Designing a minibinder for a TetR family transcriptional regulator

The binder covers a mostly helical surface of a TetR family transcriptional regulator from Actinomycetes, where charged and polar side chains lie beside hydrophobic ones. The binder has 65 residues and meets this surface with two helices joined by a loop.

Target sequence: MGKKGAETRSKLIRATRSLIESQGYFGAGLNQIVQDSGAPRGSLYFHFPGGKDELVSAALTESGADIAQIIRTIEASDAPDFARKMLTLLGDQLEASDWTIGCPVAAVALDTASTNTAVRQSCSATYQLWEEAIRERLIGFGHPEPERVTTVALALIEGGLILARTHRDRRPLRQLADTIDMLI

Starting binder: MEKEIKKTKEKIKSVERLLDKYKDIKKQDEDDGDSAAAASAQSMIFLLEMLLEDLKKKLKEVEKR

Folding the sequences together gives this model.
């Protein structure tokens, strides 16, 4: 793929990622992706023969890898500290975006879990990537139940962000952080 | 102690690379006129700068000992 082709591919992924973060799977229409990206109208199917679902999967893969890196690098001393710091960091990001940019995987997963096997599988793979990263952190902390607490931590963080975004309010995140030592 | 310093420095380098990537992405999104994508990139820049600040603070604390 030449330099122009790689740039066009990247523009399509970038537009898709921003749309799914703010509007979910159904809000990321192909016409809007082409319009937002500035990519040539015919180029989408050239770069993504599988259409919208292949493009959404590529966007989830990119954002998933970025979040996994954050999970691996955030400074934390134990599991409750890790979860508290993730809640704070992601809550700050959500609020700074005026509550418009949420987790792309959560929104897409909820839209597609019953109706779109390919996209559901991409969401599942992204969650598995995050779970693996969290589990590695918990093992590094010496946590006695890393498998179970990985699931609890991910659910608390995702649920907290859904509630905070929905209420446009940090209170759900603060309440989780205040009780996190009892929960994980 | 030497392992903790090395590990923290490696984390800082990886975050700096990702931050530089997103600064370039934001500039390209702006040049392309994709303001929604630019806002998404800025959201990542914000997160990465906060993360980097915390890691650098940790490194100073570890090196002081």
């Amino acid at each position: 793929m030449g330099k122009k082709g790689a740039e066009t591919r990247s523009k399509l992924i970038r537009a898709t990622r921003s749309l799914i973060e703010s509007q979910g799977y159904f809000g990321a229409g192909l016409n809007q992706i082409v319009q937002d990206s500035g990519a040539p109208r015919g180029s989408l199917y050239f770069h993504f023969p599988g259409g919208k679902d292949e493009l959404v999967s590529a966007a989830l893969t990119e954002s998933g890898a970025d979040i996994a890196q954050i999970i691996r690098t955030i400074e934390a001393s134990d599991a409750p500290d890790f979860a508290r710091k993730m809640l704070t960091l992601l809550g700050d990001q959500l609020e700074a975006s005026d509550w418009t940019i949420g987790c792309p995987v959560a929104a897409v997963a909820l839209d597609t879990a019953s109706t779109n096997t390919a996209v559901r599988q991409s969401c599942s793979a992204t969650y598995q990537l995050w779970e693996e990263a969290i589990r590695e952190r918990l093992i590094g902390f010496g946590h006695p139940e890393p498998e179970r607490v990985t699931t609890v931590a991910l659910a608390l963080i995702e649920g907290g962000l859904i509630l905070a975004r929905t209420h446009r309010d940090r209170r759900p995140l603060r309440q989780l952080a205040d009780t996190i030592d009892m929960l994980i | 102690m030497e392992k903790e310093i090395k590990k923290t420095k490696e984390k800082i380098k990886s975050v700096e690379r990702l931050l530089d990537k997103y600064k370039d992405i934001k500039k390209q999104d702006e040049d392309d006129g994709d303001s929604a994508a630019a806002a998404s990139a800025q959201s990542m820049i914000f997160l990465l700068e906060m993360l980097l600040e915390d890691l650098k603070k940790k490194l100073k604390e570890v090196e002081k000992r």

All structures and binding outcomes here are computed predictions, untested by experiment. Each design makes swaps in the template, meaning the best design so far. Target residues are marked as such, and all others belong to the binder.

Problem: How does D32Y/L47I, one swap in each helix, compare with the start?

Solution: Predicted affinity decreases. Y32 trades a salt bridge with target K11 for a hydrogen bond to target E7, while I47 keeps leucine's neighbors, target I70, L89 and Q93. Either the lost charge pair or the altered branching could be responsible.

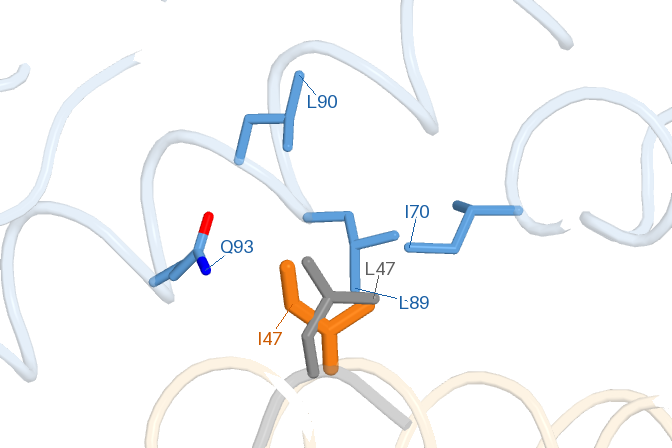
L47I beside target I70, L89 and Q93, with the old side chain gray, the new one orange and target residues blue. Only one of the repeated predictions is pictured each time, with dashes for its possible hydrogen bonds; the text goes by what most predictions agree on, which may be fewer bonds.

Problem: What does D32A/L55W do to the same template?

Solution: Predicted binding is about unchanged, so the template stays. A32 gives up the salt bridge to target K11, while W55 lies against target T73, I74 and E75 and hydrogen-bonds to that threonine's backbone. Gain and loss may cancel.

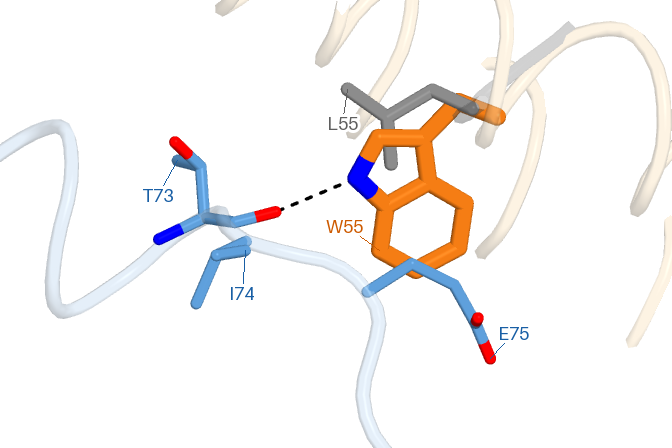
L55W beside target T73, I74 and E75.

Problem: How does K11N/M50L, in helices 1 and 2, fare?

Solution: The calculation favors it, and it becomes the template. N11 still touches target T73 but removes a positive charge near target R137. L50 rests against target L89 and D92, which methionine only grazed. Less repulsion, a closer fit or both may help.

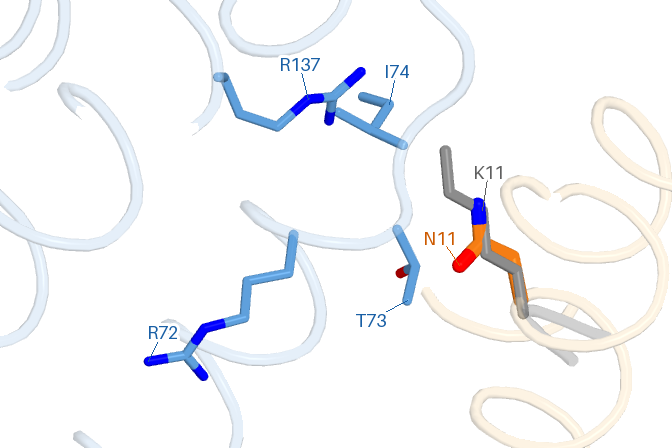
K11N near target T73 and R137.

Problem: What follows from S14V/L55N, again one swap per helix?

Solution: Predicted affinity increases, and both swaps carry forward. V14 replaces a hydrogen bond to target Q69 with nonpolar contact against target Q69 and T73. N55 hydrogen-bonds to the backbone of target T73, where leucine made little contact. Their contributions cannot be separated.

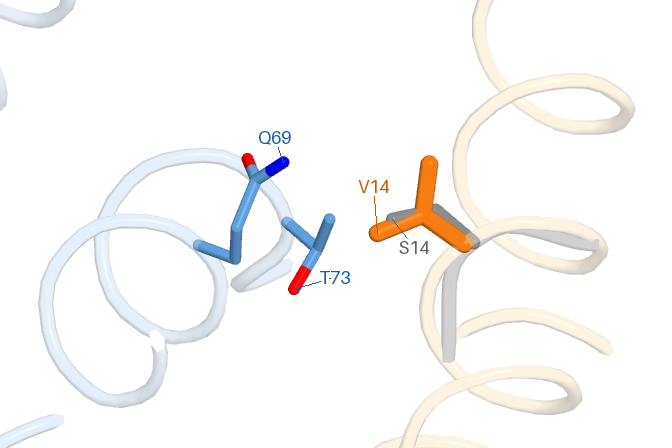
S14V beside target Q69 and T73.

Problem: What happens when N11Y/D29W puts two aromatic residues in helix 1?

Solution: The pair is predicted to impair binding and is dropped. Y11 hydrogen-bonds to the backbone of target R72, and W29 spreads over target K11, R14, D36 and S37. However, the salt bridges from D29 to target R14 and from K58 to target E75 disappear, which may outweigh the added contact.

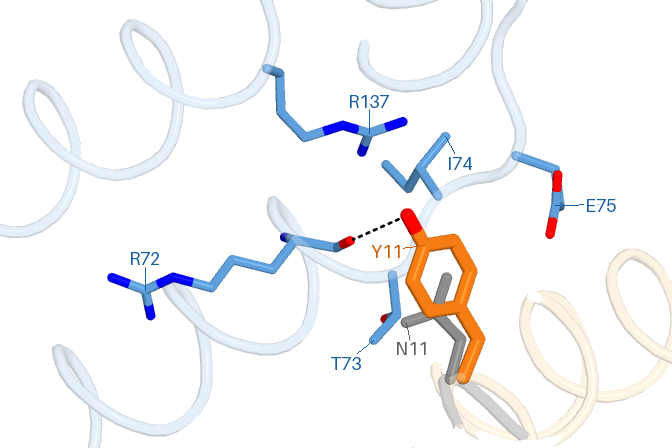
N11Y near target R72, T73 and E75.

Problem: How does V14Y/L51F, with an aromatic residue in each helix, compare?

Solution: It is strongly disfavored by the calculation. The binder can no longer be placed reliably, so its new contacts are unknown. In the template, V14 meets target Q69 and T73, and L51 meets target I70, T73 and I74. Either ring might be too bulky.

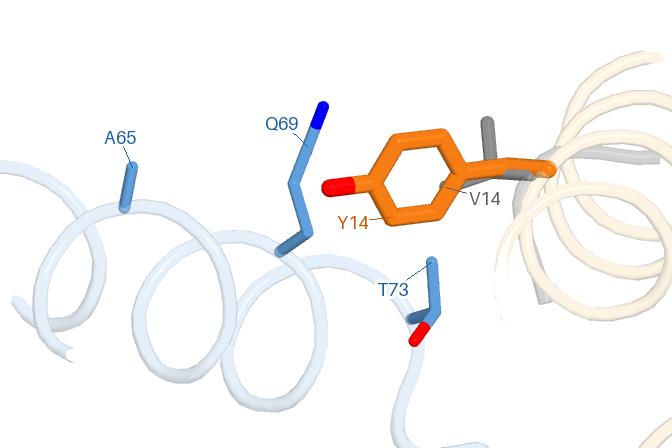
V14Y laid onto the template's pose, near target A65, Q69 and T73.

Problem: What is the effect of N11K/L51I, which restores the original lysine?

Solution: Predicted affinity holds about level, and neither swap is kept. K11 again approaches target R137, but now forms a possibly compensating salt bridge with target E75. I51 retains target T73 and I74 while exchanging target I70 for L89, suggesting that a similarly sized aliphatic residue fits.

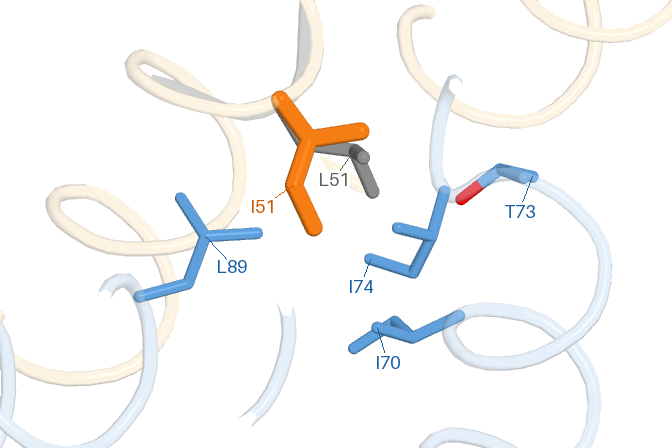
L51I among target I70, T73, I74 and L89.

Problem: How does the template respond to K21H/L51F?

Solution: Predicted affinity decreases sharply, with no dependable model of the complex. The swaps remove K21, which pairs with target D66, and enlarge position 51. Both designs containing F51 behave this way, which points to crowding by the ring, although it is never tested alone.

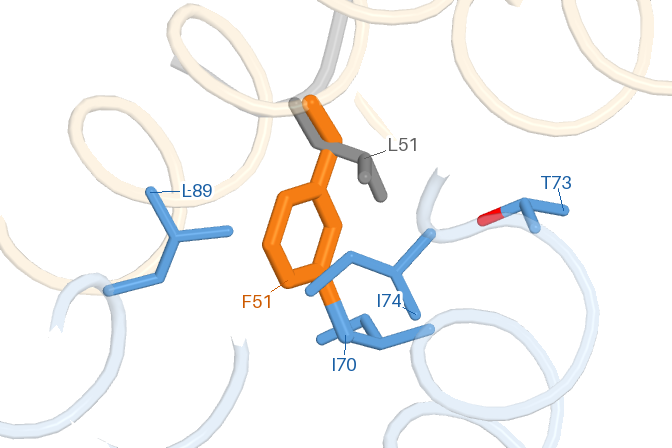
L51F with target I70, T73, I74 and L89.

Problem: What does S40L/S43V, replacing two serines in helix 2, do?

Solution: It is predicted to impair binding greatly. S40 hydrogen-bonds to target E21, and S43 to target Q93. Their replacements still touch the target but lose these bonds, suggesting that this polar patch suits small hydroxyl side chains.

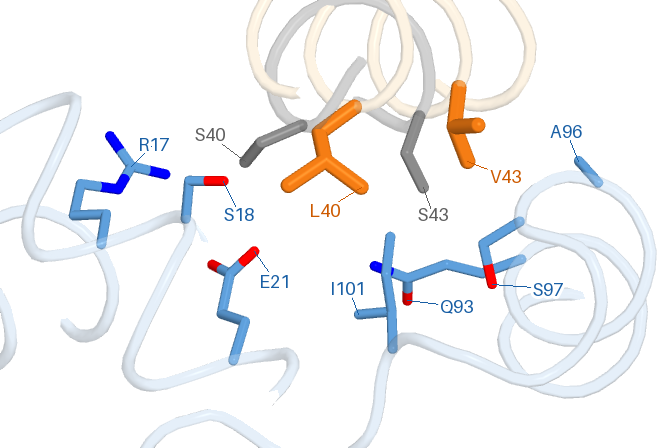
S40L and S43V near target S18, E21, Q93, A96 and I101.

Problem: How does L18K/D34Y, in helix 1 and the loop, fare?

Solution: The calculation strongly disfavors it. Y34 removes a like-charge pairing with target D36 and reaches target K11, S37 and G38. K18 forms a salt bridge with target D66, but K21 loses its own, and Y22 and D29 fit less closely against target R17 and R14, respectively. The new bridge may come at the expense of existing contacts.

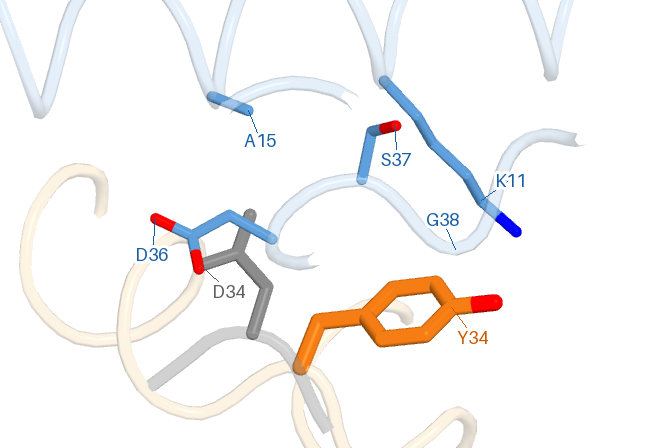
D34Y near target K11, D36, S37 and G38.

Problem: What comes of L47N/L51A, on successive turns of helix 2?

Solution: Predicted affinity decreases steeply. N47 hydrogen-bonds to target Q93 but leaves target I70, and A51 keeps no consistent contact. Together they probably leave the hydrophobic patch around target I70 and I74 poorly covered.

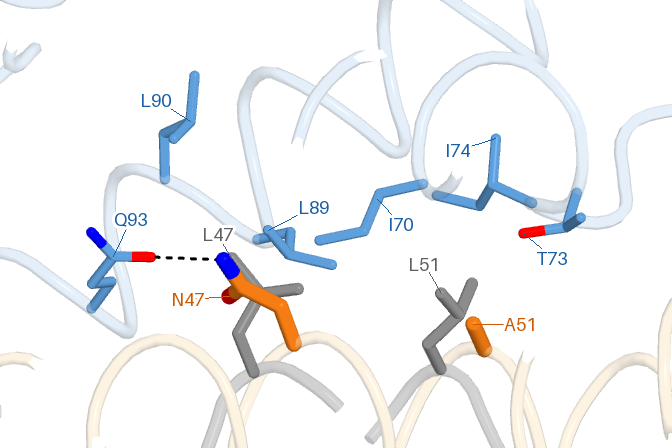
L47N and L51A near target I70, I74, L89 and Q93.

Problem: How does N11L/N55H, replacing an asparagine in each helix, compare?

Solution: It is disfavored, and the template stands. L11 still meets target T73, and H55 preserves the backbone hydrogen bond there while reaching target E75. These contacts do not explain the result, though losses elsewhere, including V15 with target T73 and L51 with target I70, might.

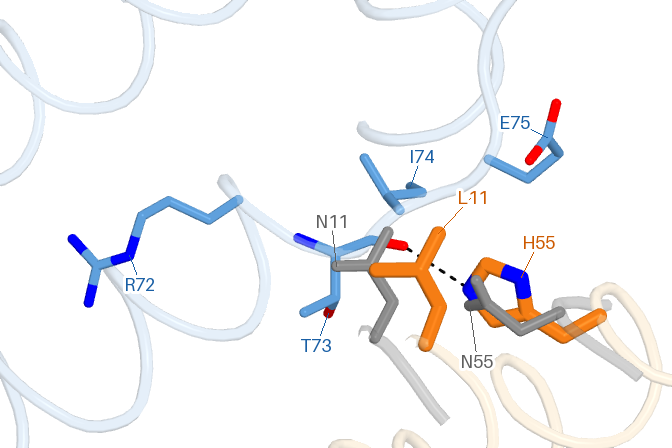
N55H and N11L beside target R72, T73, I74 and E75.

Problem: What does L18R/Q28V, both in helix 1, bring?

Solution: A large decrease in predicted affinity. Position 28 hardly reaches the target in either form. R18, like K18 earlier, pairs with target D66 while K21 loses that bridge and Y22 and D29 lose close contact. The repeated pattern suggests that a positive charge at 18 disturbs this region.

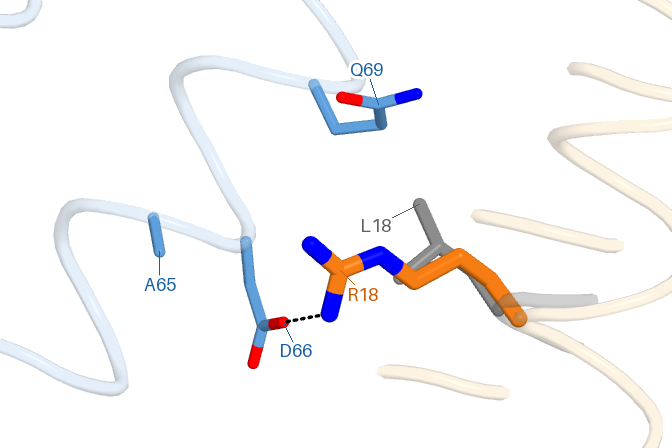
L18R beside target A65, D66 and Q69.

Problem: What results from M1N/L51V, at the N-terminus and in helix 2?

Solution: The pair is predicted to improve binding and enters the template. Position 1 has no lasting target contact before or after. V51 touches only target I74, whereas leucine also reached target I70 and T73. Valine may let the helix settle more comfortably, but the contacts alone do not explain the gain, and M1N could contribute.

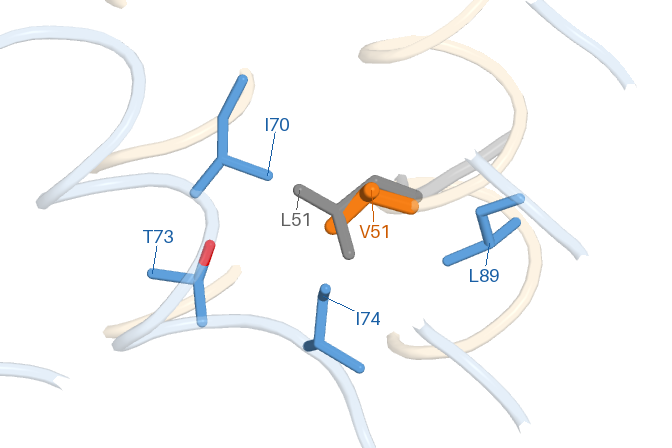
L51V near target I70, T73, I74 and L89.

Problem: How does L50F/K58M, both in helix 2, fare?

Solution: The calculation shows no clear preference, so the template stays. F50 rests on target L89 as leucine did, and M58 lies against target E75 as lysine did. Both positions appear to tolerate some variation.

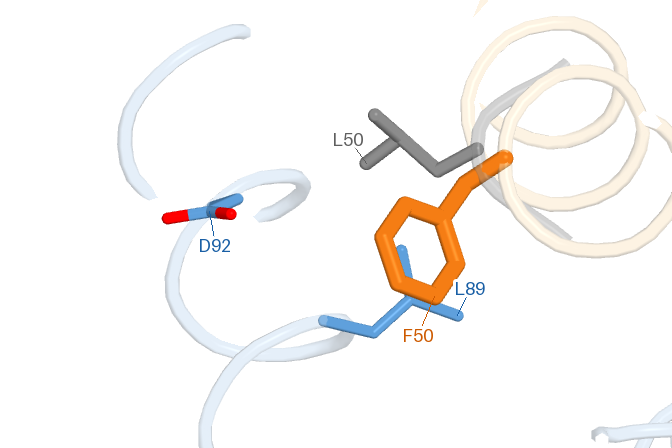
L50F beside target L89 and D92.

The best design overall carries M1N/K11N/S14V/M50L/L51V/L55N. It is strongly favored over the start, and its interface is predicted with confidence.

Final binder: NEKEIKKTKENIKVVERLLDKYKDIKKQDEDDGDSAAAASAQSMIFLLELVLEDNKKKLKEVEKR

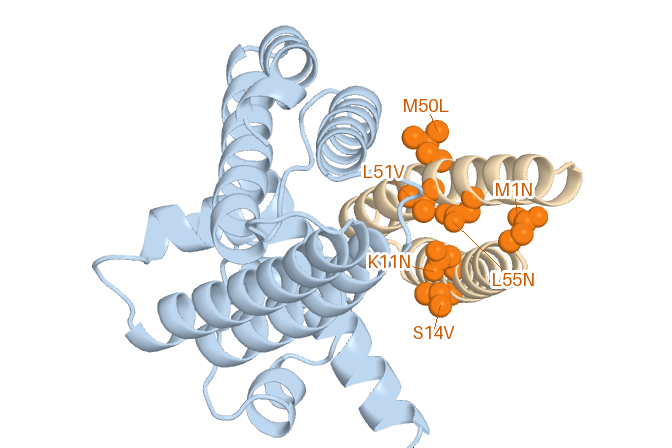
The final complex, with the target pale blue, the binder pale orange and side chains that differ from the start as orange spheres.

The predictions favor a hydrophobic face on helix 2, with L47, L48, L50 and V51 covering target I70, I74 and L89, and F46 alongside. Around target T73, they favor compact residues: N11, V14, V15 and the backbone-bonding N55. They also favor keeping the polar anchors: S40 and S43 with target E21 and Q93, K21 and Y22 with target D66, and acidic D29 and D32 with target R14 and K11.

Because the swaps come in pairs, lessons about single positions remain inferences. With that caution, the predictions favor a medium-sized aliphatic residue at 51 over phenylalanine or alanine, and argue against a polar residue at 47, a positive charge at 18, hydrophobic replacements for S40 and S43, and aromatic rings in place of the salt-bridging aspartates.